# Fitting a Minibinder to a HEAT Repeat Protein

How do you cover an oily patch while satisfying the charges around it? That is the problem posed by this site on a HEAT repeat domain-containing protein from Mucilaginibacter, where helices present aromatic rings among lysines, arginines and glutamates. Every structure and outcome here is computed, and none is measured.

Here is the target: MTQLQLIQHISGFENTRFGKLRSKLKEKNFSLHELVDLTFYSDKDVANKASKILEVILFRFPESYIEDIAYLVEHVTEVKCVSCRKHYAKVLKHLTSPEVSKEIRNAVKEIDFEPIIELCFSWLRDPAMIVNVRSSAAETLFNMRHRYPWIAEALSRDMEAMMPAASPMLKAKGGYILSFLHCED

And here is our starting 71-residue minibinder: KKKKKKDEDEDEDENKKKKKEIKELYKLLEELISKASKEIKKTGSKKAARKFMKELYKLDKAIYEAEIDID

Predicted structure:
Amino acid sequence: MTQLQLIQHISGFENTRFGKLRSKLKEKNFSLHELVDLTFYSDKDVANKASKILEVILFRFPESYIEDIAYLVEHVTEVKCVSCRKHYAKVLKHLTSPEVSKEIRNAVKEIDFEPIIELCFSWLRDPAMIVNVRSSAAETLFNMRHRYPWIAEALSRDMEAMMPAASPMLKAKGGYILSFLHCED
Amino acid sequence: KKKKKKDEDEDEDENKKKKKEIKELYKLLEELISKASKEIKKTGSKKAARKFMKELYKLDKAIYEAEIDID
């Protein structure tokens, strides 16, 4: 599929609620690499749609795209579009979750996540960053704490500093994260 | 035309129902987090912590699945 054909294809999702995206995705023959490339497209509406579709695909069918995860992880540090950061942050949270299949866990294990850890801390510590990205970054860091043991102390300090201004949902998640970090000591 | 209008009405009703379900799920999430935090502090049990972590992730994933369909 050419890049132009892919752009025209994902533009059609504008006329379809994302709740029906699952059935349309089964009909589609496109590469995850092509979607990742489109998240850097100059037209921000195209880039945002590509990043949303990327999020949905990796949430629903990650095992179909195992060989593409390394490509995504390699390029996420270059994301500049604010809307795209939101979708990528959720992808990182999902792929690192302990509830993913062993197949996904093994694939993620083979990828160097240290650049992602640095990226997530930079997002978490940025007061201008939207709360959804900060929340997803904290969860990604929490998910990776056993692979990168220095995360636990740094994350605990950052979450405590963040909590006074946090939304009710972020306060609840932060309290949960802090409780687990404390218990594991 | 009639069929298309009915489909749009059904989609609107489904989204309203899902939004109500999402609000209820967030309430359950807050309750479960509060309960989990209390039990972990009280017992210090790693087994209890792991069990609550799995339940919280399942609930969070269910909420996310509902939200991703609306957006």

The binder's first helix lies against target A172, Y176 and F180, while its second runs from F180 across to F59 and E55. We make each mutant from the best design so far, the incumbent, and compare the two. Changes are always to the binder.

## Y64→W

We begin in the second helix, where Y64 hydrogen-bonds to target E55 and leans against E55 and F59. Tryptophan here is predicted to be beneficial, and the mutant becomes the incumbent. W64 keeps the hydrogen bond and touches target V56, F59 and R60. The larger ring probably covers more surface while still offering a donor.

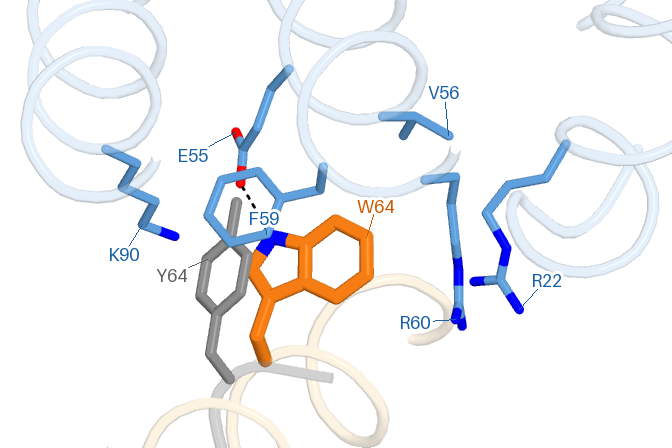
Y64→W near target E55, V56, F59 and R60, with the old side chain gray, the new one orange and target residues blue. Here and below, any dashes link polar atoms that lie close in one sampled model; only those that persist from model to model count as bonds in the text.

## Y57→N

Earlier in that helix, Y57 rests against E99 in a target loop. The change is computed to be strongly unfavorable, so we keep tyrosine. No reliable binding arrangement emerges; perhaps a short amide cannot replace the ring's flat surface.

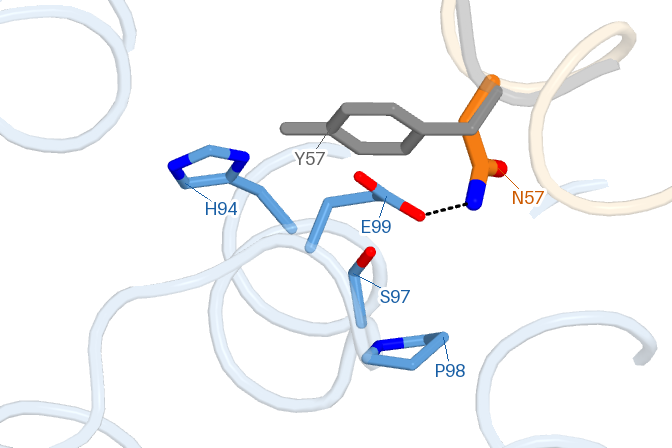
Y57→N beside target H94, S97, P98 and E99.

## I40→G and L56→M

In the first helix, I40 nestles among target Y176, S179, F180 and C183; L56 meets Y176 from the second. This mutant underperforms badly in silico and is dropped. Its placement becomes uncertain. Glycine removes hydrophobic bulk and can loosen a helix, but methionine may share the blame.

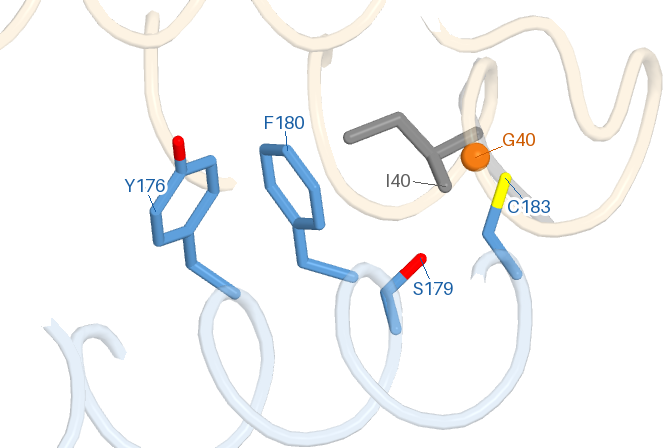
I40→G among target Y176, S179, F180 and C183.

## I33→V

I33, in the first helix, touches target A172. Shortening it is predicted to be neutral, and the incumbent stays. Valine contacts A172 and Y176, so a smaller aliphatic group apparently suffices.

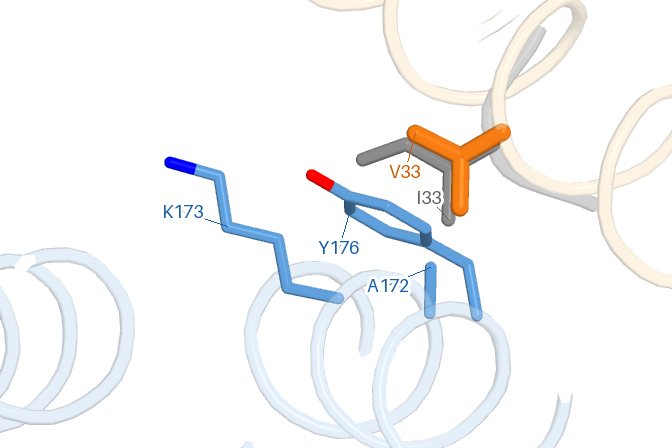
I33→V near target A172, K173 and Y176.

## K54→N

K54, in the second helix, only grazes target E99. Asparagine is predicted to be harmful, though with some doubt, and we leave it behind. It too grazes E99, while binder D71 loses a salt bridge to target K52. The local contacts offer no clear explanation.

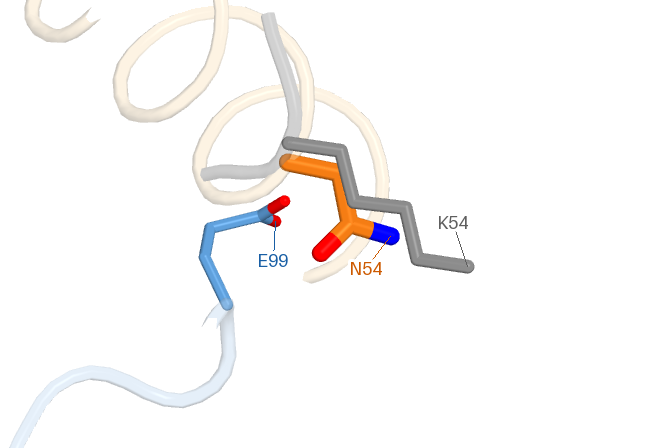
K54→N beside target E99.

## K54→L and D60→Q

Now we change that lysine together with its helix-mate D60, which forms a salt bridge with target K93 but sits near the negative E139. The mutant is predicted to bind more weakly and is set aside. L54 skims E99, and Q60 only brushes K93, E139 and K173. Losing the bridge may outweigh any relief of repulsion, though we cannot separate the changes.

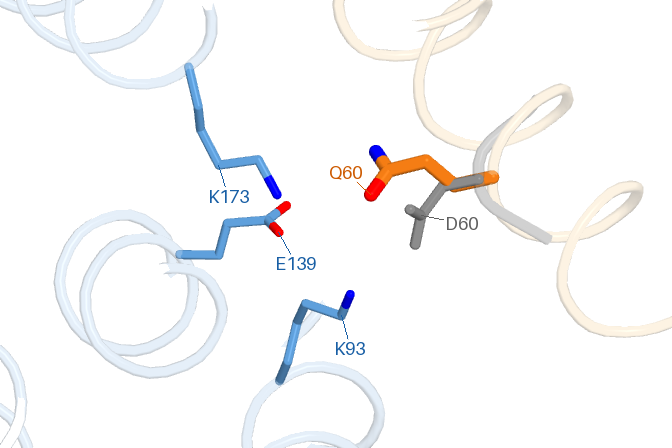
D60→Q near target K93, E139 and K173.

## I40→N and Y57→N

Here amides replace both I40, against the target's Y176–F180 patch, and Y57, against its E99. The pair is computed to be very unfavorable and goes no further. The model cannot place it with confidence. Since Y57→N does that alone, we learn little about position 40.

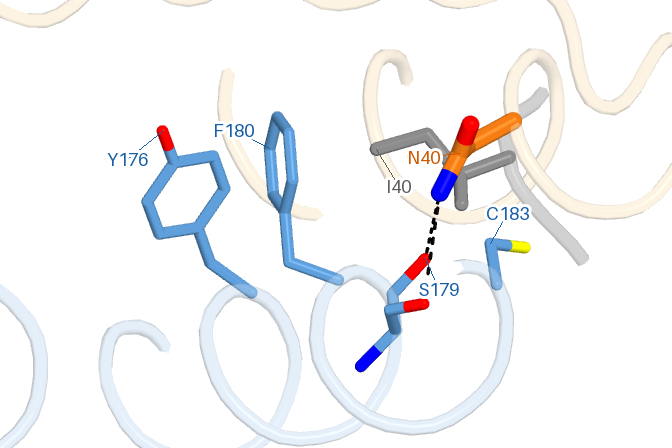
I40→N among target Y176, S179, F180 and C183.

## I68→Q

Late in the second helix, I68 contacts target V56. The glutamine mutant outperforms the incumbent in silico and takes its place. Q68 hydrogen-bonds to target K52, which loses its bridge to binder D71. Farther away, binder E30 gains contact with target P168 and M169. An amide plausibly suits this charged edge better than a hydrocarbon does.

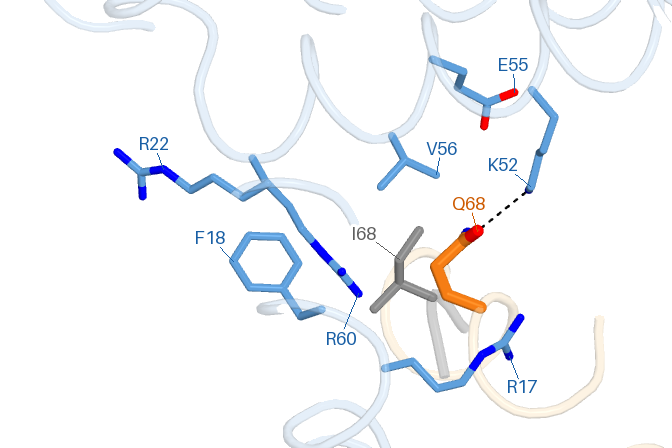
I68→Q near target R17, K52, E55 and V56.

## A66→V

A66, in the second helix, makes no lasting contact with the target. Valine is predicted to be harmless but brings no gain, so alanine stays. V66 finds no partner either, which likely explains the indifference.

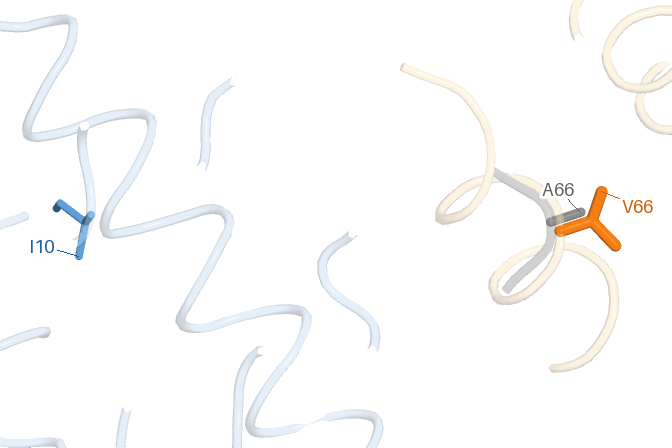
A66→V, shown with target I10.

## L28→S

L28, in the first helix, also lacks a consistent target partner. The change is computed to be neutral and is not carried forward. Serine stays clear of the target too, and small contact losses at binder E30 and S37 seem tolerable.

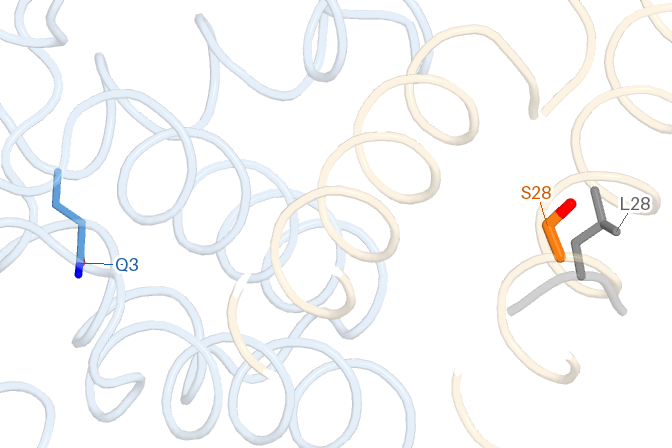
L28→S, shown with target Q3.

## L56→F

We return to L56, which lies against target Y176. With phenylalanine, the design is predicted to bind more weakly, so we retain leucine. The ring contacts target E139 and K173 instead, and binder D60 ends up near the like-charged E139. Presumably the bulkier group fits poorly and settles among less suitable, charged neighbors.

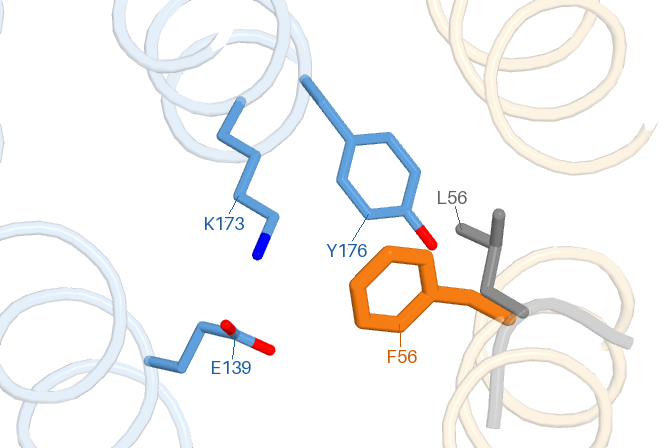
L56→F near target E139, K173 and Y176.

## L25→M and E65→H

L25, in the first helix, has no regular target contact; E65, in the second, forms a salt bridge with target R60. Together the changes are predicted to be severely deleterious, and we discard them. Neither new residue engages the target steadily, and binder W64 also loses R60. The missing charge pair is the likelier cause, although neither change is tested alone.

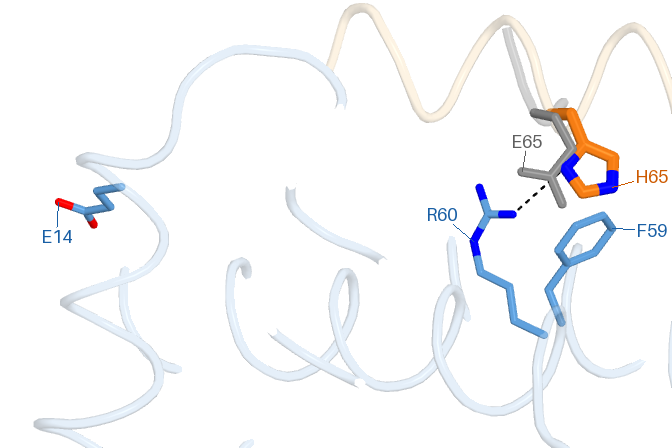
E65→H near target E14, F59 and R60.

## I33→L and D71→Q

In the incumbent, I33 touches target A172, K173 and Y176, while D71, at the binder's tail, just brushes target R17. This combination is computed to be favorable, giving us a new incumbent. L33 keeps the same partners, Q71 settles against R17, and binder K61 regains contact with target F59. Leucine's preference for helices or glutamine's longer reach could contribute; we cannot credit either alone.

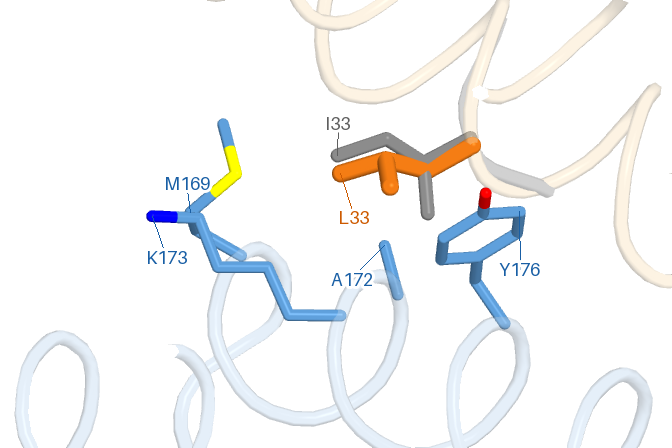
I33→L near target M169, A172, K173 and Y176.

## Y57→H

Y57 now lies against target S97 and E99. Histidine is predicted to be neutral, and the incumbent stands. H57 maintains the E99 contact. Set beside asparagine, this suggests that a ring matters more here than tyrosine's hydroxyl.

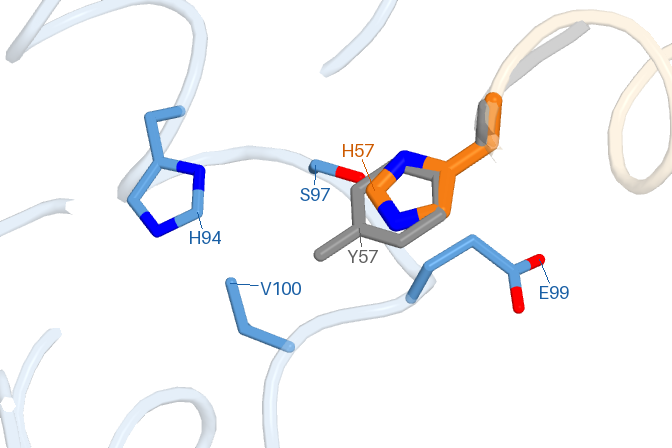
Y57→H beside target H94, S97, E99 and V100.

## S37→G and D60→S

S37, in the first helix, hydrogen-bonds to target S179 and the backbone of G175, while D60 pairs with target K93. In silico the mutant underperforms by a wide margin, and we do not keep it. No dependable complex is predicted. Removing a hydroxyl and a charge may release both helices, but their separate costs are unknown.

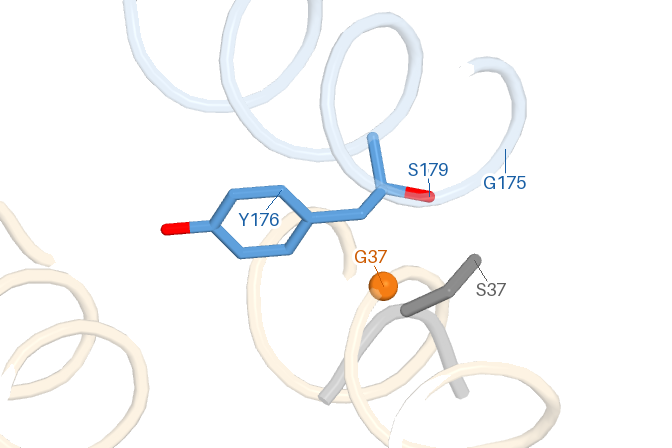
S37→G near target G175, Y176 and S179, with the mutant overlaid on the earlier design's pose.

## The resulting design

The best design carries Y64→W, I68→Q, I33→L and D71→Q: KKKKKKDEDEDEDENKKKKKEIKELYKLLEELLSKASKEIKKTGSKKAARKFMKELYKLDKAIWEAEQDIQ

It far outperforms the starting design in silico, and its interface is predicted with confidence.

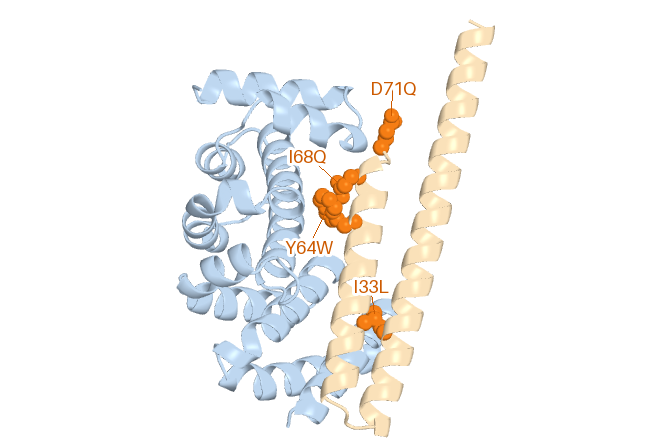
The whole final complex, target pale blue and binder pale orange, with side chains that differ from the start as orange spheres.

## What this target wants

The predictions favor aliphatic side chains at binder positions 33, 40 and 56, surrounding target Y176, with A49 and M53 helping cover target F180. They favor rings at two binder positions: tryptophan at 64, across target V56, F59 and R60, and tyrosine or histidine at 57, against the target's E99 loop.

At the polar edges, they favor glutamine at binder 68, beside target K52. They also support keeping binder S37 for its hydrogen bonds, and D60 and E65 for target K93 and R60. The evidence for these, as for I40 and Q71, comes only from paired changes.

Binder positions 28 and 66 appear tolerant. What the predictions advise against is asparagine at 57, phenylalanine at 56, probably asparagine at 54, and combinations that strip away the hydrophobic bulk at 40 or either salt bridge.